A site made of helices that mix exposed leucine, valine and methionine with many glutamates and some lysines poses a double problem: a binder must cover the nonpolar side chains while leaving the neighbouring charges paired or in water. Here the site belonged to RNA 2',3'-cyclic phosphodiesterase, and the binder was an antibody Fv. All structures and effects on binding were computed by a predictive model, and none was measured.

Target sequence: MSENRHYFIGIHIPEQLASQIKKDIDQRSGLSFQKWTAPHDYHVTLIFLGAISEERLKKIIELLEVLSKEAAAFSLELNEVGQFGTKERPRVFFAKPDESEPLMLLREKVKEAVLSAGHPVEKRPFHPHMTIARKWNADHSFAEQAPLRKEPYVIEVSSITLYEIRPRETPRYYAIKQFALHK

Starting Fv: VH: QVQLVQSGAEVKKPGSSVKVSCKASGYTSDTIGDSWVRQAPGQGLEYLGIILPDIDYANYNEKFKGRVTITADKSTSTAYMELSSLRSEDTAVYYCARRYIIESEGGEVDFVWGQGTMVTVSS VL: DVVMTQSPLSLPVTLGQPASISCRSSQSPLYKNLPTLLYWFQQRPGQSPRRLIYKVSNRASGVPDRFSGSGSGTDFTLKISRVEAEDVGVYYCMQVTLLTATFGQGTKLEIK

Computed backbone of the complex, before any changes:
């Protein structure tokens, strides 16, 4: 009888950078959301795994170790913001990385590893983003937001992380294992 | 310099199996695994699959799934490819190709090729 | 499954003249923006294949600068600016992923 724990693979946001982004967001007026992502939980999801057997998870870990030998580290620029849901009452408010060929390549390698372990991958297109807040919570409409700052934040993507979701804990997203990319 | 040395040429009857070996000086930290490619006379290259020996995992071209088995023996630094239920169209030169990373290219892959093993299937 | 289609399959060229080889990947519209790990290999007569180009346009170490690669989406090109006698052989485009590789049919380059 195993617990139904959910997992995903993503890019960790370094604590110093996450804190700077949070300060930018906190200085904005008129933002009212029911749920705010804590800076230590900021991440960019590559693949959501959901519930998964221990056997498949172990195989994914092994394949990700092989993947890390062939995947180069790269820089990712994060500045644009967006939302999912309606423009007036967004369900999700997020930061969006600039177009990145290395990011798309990395995600495809992770997808191949997951599929090779016999685990399904979501068929919807990959839309990389960092969730800032969820569920608009005001009577007035959400106002269109400027980018995070004039100079984009730069994330040095030097690893990928396997996370377990622990809904009632802090941090909510627990790092099980990190896989260093080729420098 | 790593060299891959393959077993010698073989003549087989239809319906039989062949097992080709590929020996190298050993596995290094930049080695990913050993793949297999064939080339029928006058034809192009065709990928059969790969063995990742560190995790004992093999992946196969769907065309050959069910007929091909790729294995490795780390203690002897030898990879094997076995093809069963042979047909005349399986007549080809079979190459092993070691997949490895190149640090100066940021972890890009290249292949070191064995000399090839001619397998002839005739009645 | 991805299919790599090369054109032409036979390419006679006058020594010193340029040569151009096309490769097309059979990808669905859903994979339109998917990065392609597109490699070019050369196989000289009686030799094992040799990597020329990796990631569409990057020349491998020791490859002469007369070789160049280009392309995007599903359409890729290998160019030789000035063909030399040593360039005789078969050229393959290849898509390389974590666990697989897929070859084009090959293009046989010959000197007229």
């Amino acid at each position: 009888m195993s617990e139904n724990r959910h997992y995903f693979i993503g890019i960790h946001i370094p604590e110093q950078l996450a804190s700077q982004i949070k300060k930018d967001i906190d200085q904005r007026s008129g933002l009212s959301f029911q749920k705010w992502t804590a800076p230590h939980d900021y991440h960019v999801t590559l693949i959501f795994l959901g519930a998964i057997s221990e056997e498949r998870l172990k195989k994914i870990i092994e394949l990700l170790e092989v993947l890390s030998k062939e995947a180069a580290a790269f820089s990712l620029e994060l500045n644009e913001v967006g939302q999912f849901g309606t423009k007036e009452r967004p369900r999700v408010f997020f930061a969006k990385p600039d177009e990145s060929e290395p990011l798309m390549l990395l995600r495809e390698k992770v997808k191949e590893a997951v599929l090779s372990a016999g685990h399904p991958v979501e068929k919807r297109p990959f839309h990389p983003h960092m969730t800032i807040a969820r569920k608009w919570n005001a009577d007035h409409s959400f106002a269109e937001q400027a980018p995070l700052r004039k100079e984009p934040y730069v994330i040095e993507v030097s690893s990928i992380t396997l996370y377990e979701i622990r809904p009632r804990e802090t941090p909510r997203y627990y790092a099980i294992k990190q896989f260093a990319l080729h420098k | 310099q790593v060299q891959l040395v393959q077993s010698g040429a073989e003549v087989k009857k239809p319906g039989s199996s062949v097992k080709v070996s590929c020996k190298a000086s050993g596995y290094t930290s930049d080695t990913i695994g050993d793949s297999w490619v064939r080339q029928a006379p006058g034809q192009g290259l065709e990928y059969l699959g790969i063995i990742l020996p560190d995790i004992d995992y093999a992946n196969y071209n769907e065309k050959f799934k069910g007929r091909v088995t790729i294995t490795a023996d780390k203690s002897t630094s030898t990879a094997y490819m076995e093809l069963s239920s042979l047909r005349s169209e399986d007549t080809a030169v079979y190459y092993c190709a070691r997949r490895y990373i190149i640090e100066s290219e940021g972890g890009e892959v290249d292949f070191v090729w064995g000399q090839g093993t001619m397998v002839t299937v005739s009645s | 499954d991805v299919v790599m289609t090369q054109s032409p399959l036979s390419l006679p060229v006058t020594l010193g003249q340029p040569a151009s080889i096309s490769c097309r990947s059979s990808q669905s519209p859903l994979y339109k923006n998917l990065p392609t790990l597109l490699y070019w290999f050369q196989q000289r007569p009686g030799q094992s294949p040799r990597r020329l180009i990796y990631k569409v346009s990057n020349r491998a170490s020791g490859v002469p600068d007369r070789f160049s690669g280009s392309g995007s989406g599903t359409d890729f090109t290998l160019k030789i600016s000035r063909v030399e006698a040593e360039d005789v052989g078969v050229y393959y485009c290849m898509q390389v992923t974590l666990l697989t590789a897929t070859f084009g049919q090959g293009t046989k380059l010959e000197i007229k």

Numbering ran sequentially along each chain, without an antibody scheme. Binder residues are marked heavy or light, and unmarked residues are the target's.

In the starting model, heavy D54 and heavy R99 formed salt bridges with K69 and E70, respectively, while other heavy-chain residues covered E62, L63 and V66. CDR-L1 lay over E101, M104 and L105, and CDR-L3 hydrogen-bonded to E112. Each round applied substitutions to the incumbent, the best design so far.

In round 1, heavy D54E + light L99K scored far below the incumbent. Heavy D54 had paired with K69, and light L99 had met E112 through both packing and a backbone hydrogen bond. The variant could not be placed reliably, so neither the longer acid nor the new charge could be singled out.

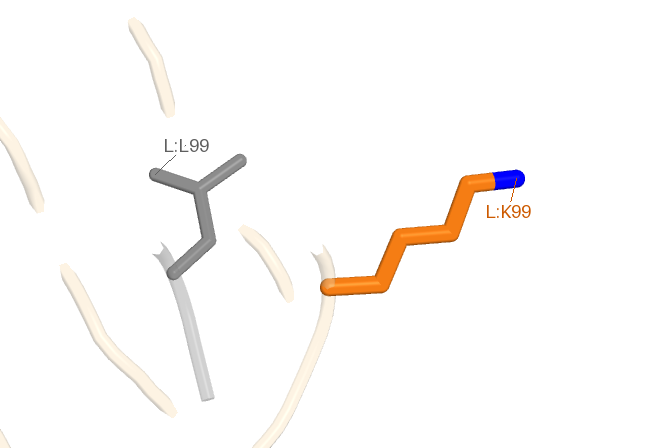
Light L99K, with the old binder laid onto the new pose, the old side chain gray and the new one orange; target residues, blue elsewhere, are too distant to be drawn. In every panel, a dashed line is a polar contact in that particular model; the text follows the consensus of the predictions, so the two can differ.

Heavy I32M + light T97Y, in round 2, was predicted to bind far worse. Heavy I32 had rested against K69 and E70, and light T97 had hydrogen-bonded to E112. Longer side chains may have fitted poorly, but the new geometry was too uncertain to tell.

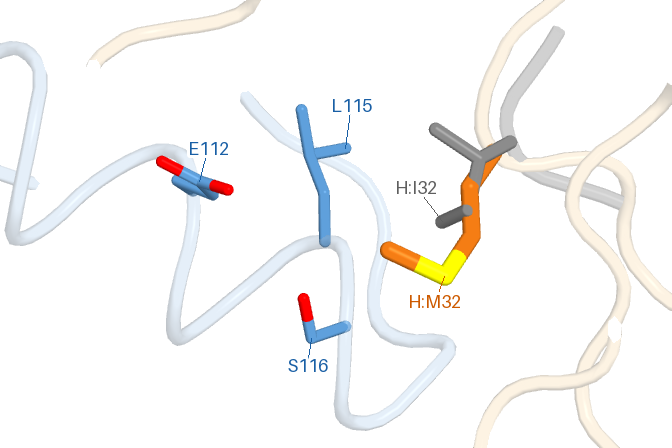
Heavy I32M with target E112, L115 and S116, the old binder laid onto the new pose.

With heavy I55T + heavy E103H in round 3, the modelled interaction became much weaker. Heavy I55 had covered E62 and L63, whereas heavy E103 had only grazed H182. Lost nonpolar coverage was a plausible cause, although no dependable complex emerged to support it.

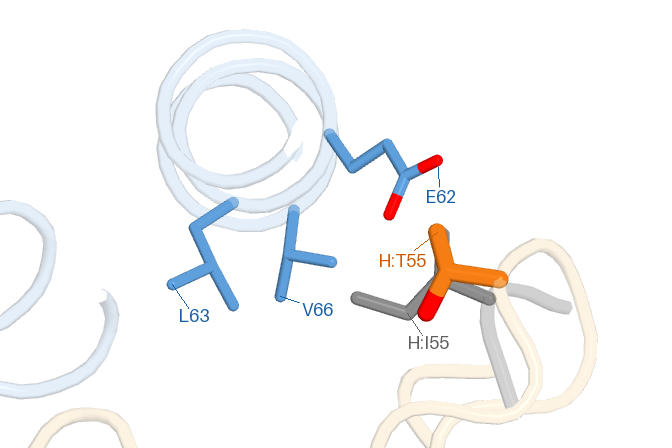
Heavy I55T with target E62, L63 and V66.

Round 4 combined heavy D54A + heavy I101L + light L37I + light T100Y and gave a far poorer predicted binder. Alanine removed the carboxylate that had paired with K69. The other substitutions reshaped side chains at K69 and E70 (heavy I101), at L105 (light L37) and on the fringe of E112 (light T100). Without a trustworthy arrangement of the chains, the cause remained open.

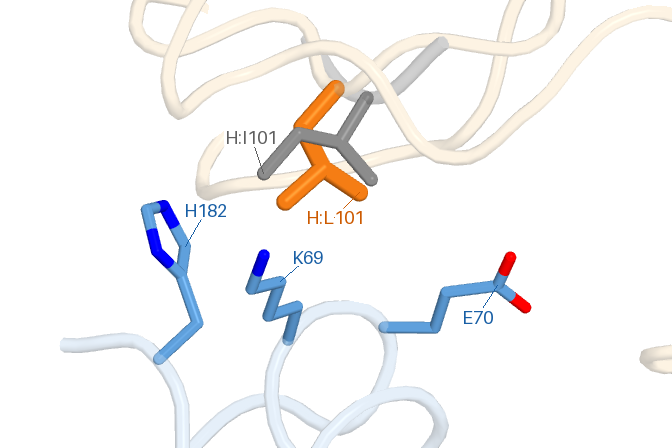
Heavy I101L with target K69, E70 and H182.

In round 5, heavy S29R + heavy E103Y scored about level with the incumbent and was not kept. The tyrosine settled against H182, which the glutamate had only brushed, while the arginine lost the serine's marginal contact with K69. The added aromatic contact thus came with no net benefit in this pairing.

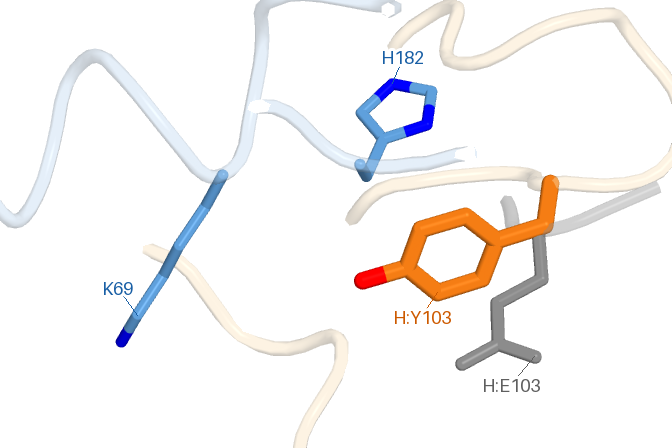
Heavy E103Y with target K69 and H182.

Round 6, heavy E103K + light L34V + light P35N + light T97G, left predicted binding essentially unchanged, and the starting design stayed. Light N35 gave up the proline's contacts with E101, M104 and L105, light G97 lost the hydrogen bond to E112, and heavy I55 left L63. Light V34 only skimmed E101, and heavy K103 found no steady partner. The contacts did not explain why these losses were tolerated.

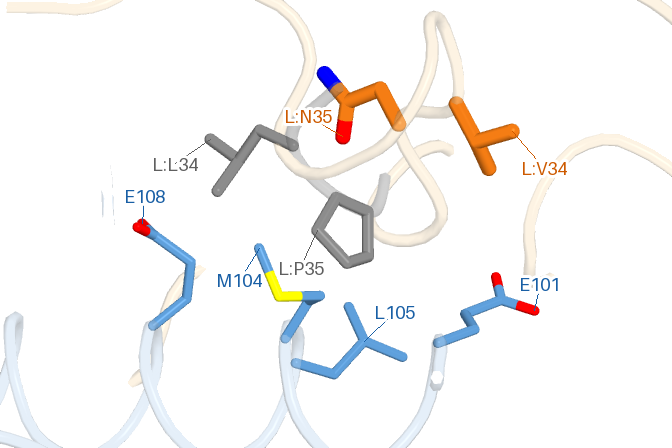
Light P35N + light L34V with target E101, M104, L105 and E108.

Heavy I101V + heavy E103Y, in round 7, was predicted to bind better and became the incumbent. The smaller valine still lay against K69 and E70, and the tyrosine again met H182. Backbone hydrogen bonds appeared from heavy T31 to K69 and from heavy G107 to H182, and heavy I32 reached V66. Trimming the isoleucine may have let the loops sit closer. Round 5 hinted that the tyrosine was insufficient, but neither substitution was tested alone.

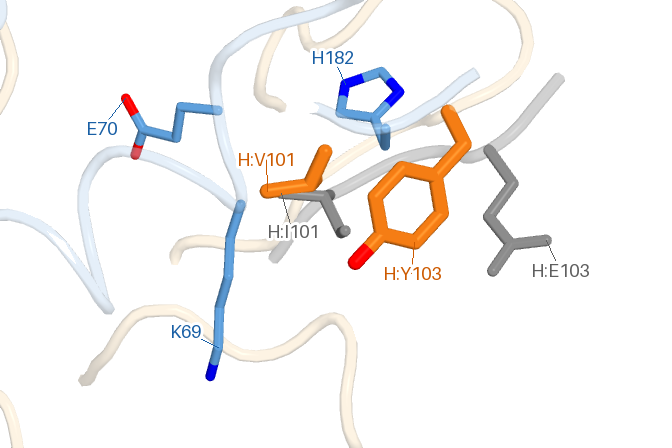
Heavy I101V + heavy E103Y with target K69, E70 and H182.

Round 8 introduced heavy S29Y + heavy I55Y, which scored below the new incumbent and was dropped. Heavy Y29 made no lasting contact. Heavy Y55 kept E62 and V66 and hydrogen-bonded to E65, but no longer covered L63. Light T36 gained contact with E101 and light L98 with V66, yet heavy L52 left V66, and K69 lost its bonds to heavy T31 and heavy D54. The bulky ring at heavy position 55 may have displaced its neighbours at a cost exceeding the gains.

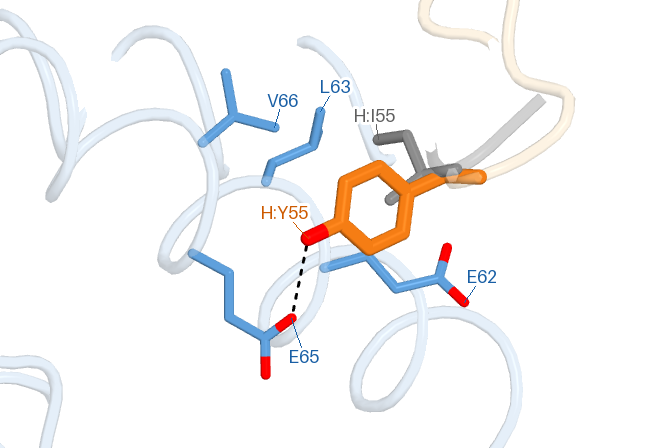
Heavy I55Y with target E62, L63, E65 and V66.

In round 9, heavy I32T + heavy Y57F + heavy Y103P + light T36Y was expected to be a stronger binder, and all were carried forward. Heavy T32 preserved contact with V66, K69 and E70 and added a hydrogen bond to E70. Light Y36, replacing a disengaged threonine, lay across E101 and L105 and hydrogen-bonded to E101. Both offered a hydroxyl alongside nonpolar surface, which plausibly suited this mixed site.

Heavy F57 remained on K59 and L63, exchanging a hydrogen bond to the S116 backbone for simple packing. Heavy P103 largely withdrew from H182, the backbone bonds gained in round 7 disappeared, and light Y31 left M104. The gain could be credited only to the combination.

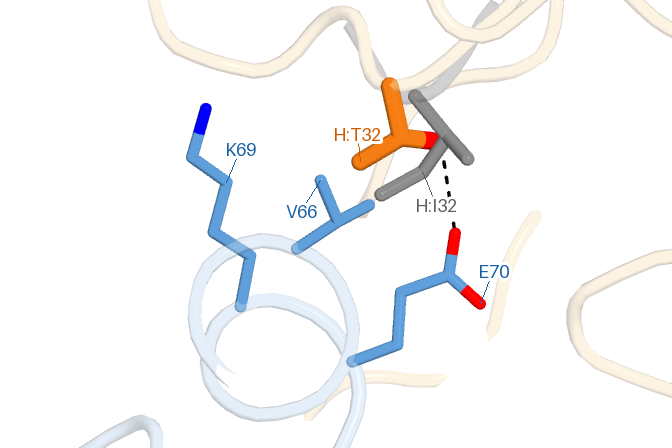
Heavy I32T with target V66, K69 and E70.

Heavy R99K + heavy V101D + light L30V + light L99Y made the modelled interaction far weaker in round 10. Heavy R99 had paired with E70, and heavy V101 had lain against it, so an aspartate there may have been repelled. Light L99 had engaged E112, while light L30 had been peripheral, near E108 and K111. The variant's placement was too doubtful to check this reading.

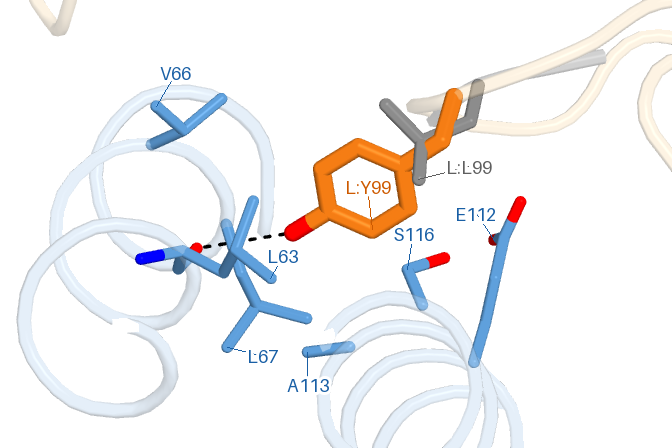
Light L99Y with target L63, V66, L67, E112, A113 and S116.

Round 11, heavy T31E + heavy V109N + light L37W + light L98H, scored far below the incumbent. Heavy T31 had been at the edge of K69, heavy V109 against E70 and light L37 against L105. Light L98 had covered L67 while its backbone bonded to E112. Making such nonpolar residues polar or much larger may have spoiled the fit, though no credible binding mode was obtained.

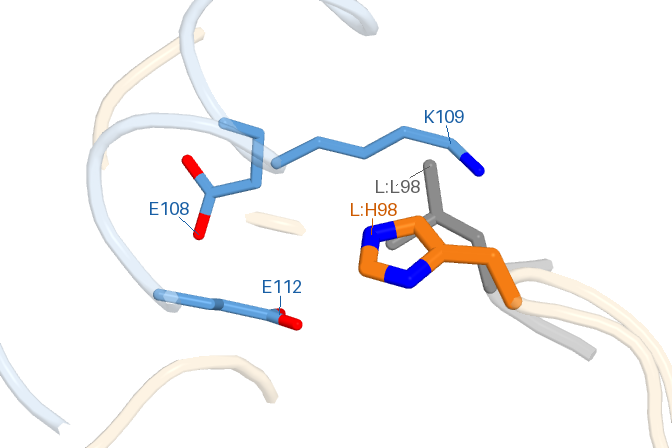
Light L98H with target E108, K109 and E112, the old binder laid onto the new pose.

In round 12, heavy T32R + heavy I55R + heavy G107N + light Y36H was a much poorer predicted binder. It replaced the threonine bonded to E70, the isoleucine over L63 and V66, a glycine near H182 and the tyrosine bonded to E101. New contacts could not be assigned with confidence. Despite the nearby glutamates, arginine may have been too large for these closely fitted positions.

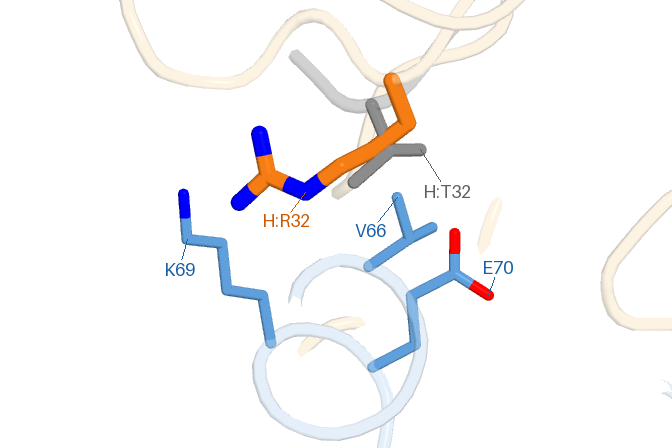
Heavy T32R with target V66, K69 and E70.

Light N33I + light P35K, in round 13, scored above the incumbent and replaced it. Neither old residue had held a steady contact, the proline having by then lost its initial ones. Light I33 now covered M104, L105 and E108, and light K35 formed a salt bridge with E101. Light K32 also paired with E99 and light L98 reached V66, although light L37 left L105 and light L99 lost its backbone bond to E112. Nonpolar coverage flanked by complementary charges probably helped, but the substitutions were not separated.

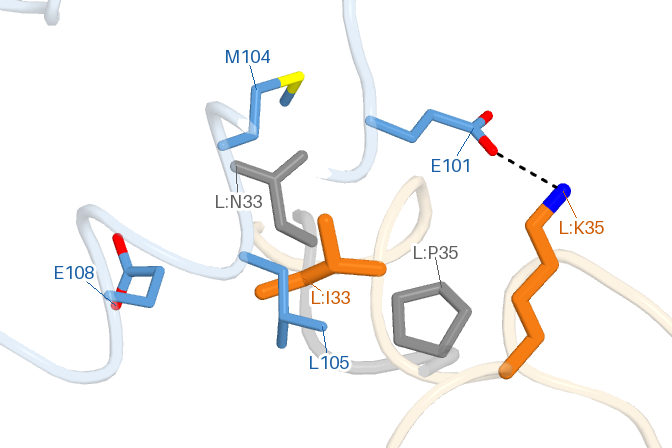
Light N33I + light P35K with target E101, M104, L105 and E108.

Round 14 tested heavy L52I + light T97R, which was predicted to bind about as well as the incumbent and was not adopted. Heavy I52 covered V66 as leucine had. Light R97 traded the hydrogen bond to E112 for a salt bridge with E108, and light L99 regained its backbone bond to E112. However, heavy T32 left V66 and K69, and heavy D54 lost its salt bridge, so gains and losses may have cancelled.

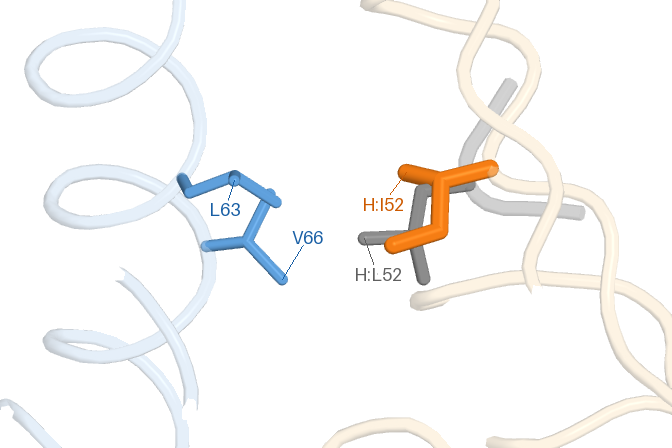
Heavy L52I with target L63 and V66.

The best design was therefore that of round 13, carrying heavy I32T + heavy Y57F + heavy I101V + heavy E103P + light N33I + light P35K + light T36Y. Its interface was modelled with confidence, and it was predicted to bind far better than the start.

Final Fv: VH: QVQLVQSGAEVKKPGSSVKVSCKASGYTSDTTGDSWVRQAPGQGLEYLGIILPDIDFANYNEKFKGRVTITADKSTSTAYMELSSLRSEDTAVYYCARRYVIPSEGGEVDFVWGQGTMVTVSS VL: DVVMTQSPLSLPVTLGQPASISCRSSQSPLYKILKYLLYWFQQRPGQSPRRLIYKVSNRASGVPDRFSGSGSGTDFTLKISRVEAEDVGVYYCMQVTLLTATFGQGTKLEIK

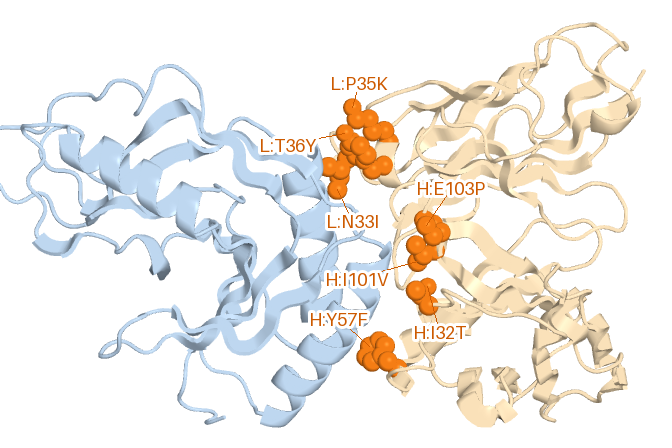
The whole final complex, with the target pale blue, the binder pale orange and side chains that differ from the start as orange spheres.

Overall, the predictions favored compact side chains around K69 and E70: threonine at heavy 32 and valines at heavy 101 and 109, beside the salt bridges of heavy D54 and heavy R99. Nonpolar heavy L52, heavy I55, heavy F57 and light L98 covered the patch formed by L63, V66 and L67. On the other helix, the favored design placed light I33 and light Y36 over L105, offered light K32 and light K35 to E99 and E101, and met E112 with light T97 and light L99.

Heavy 103 and light 97 accepted quite different residues in some combinations. The predictions disfavored sets that replaced heavy D54 or heavy I55, lengthened heavy 32, or put polar or charged groups at heavy 101, heavy 109, light 98 or light 99, although none of these changes was isolated. What they favored was keeping the closely fitted nonpolar contacts and adding hydroxyls and lysines within reach of the surrounding glutamates.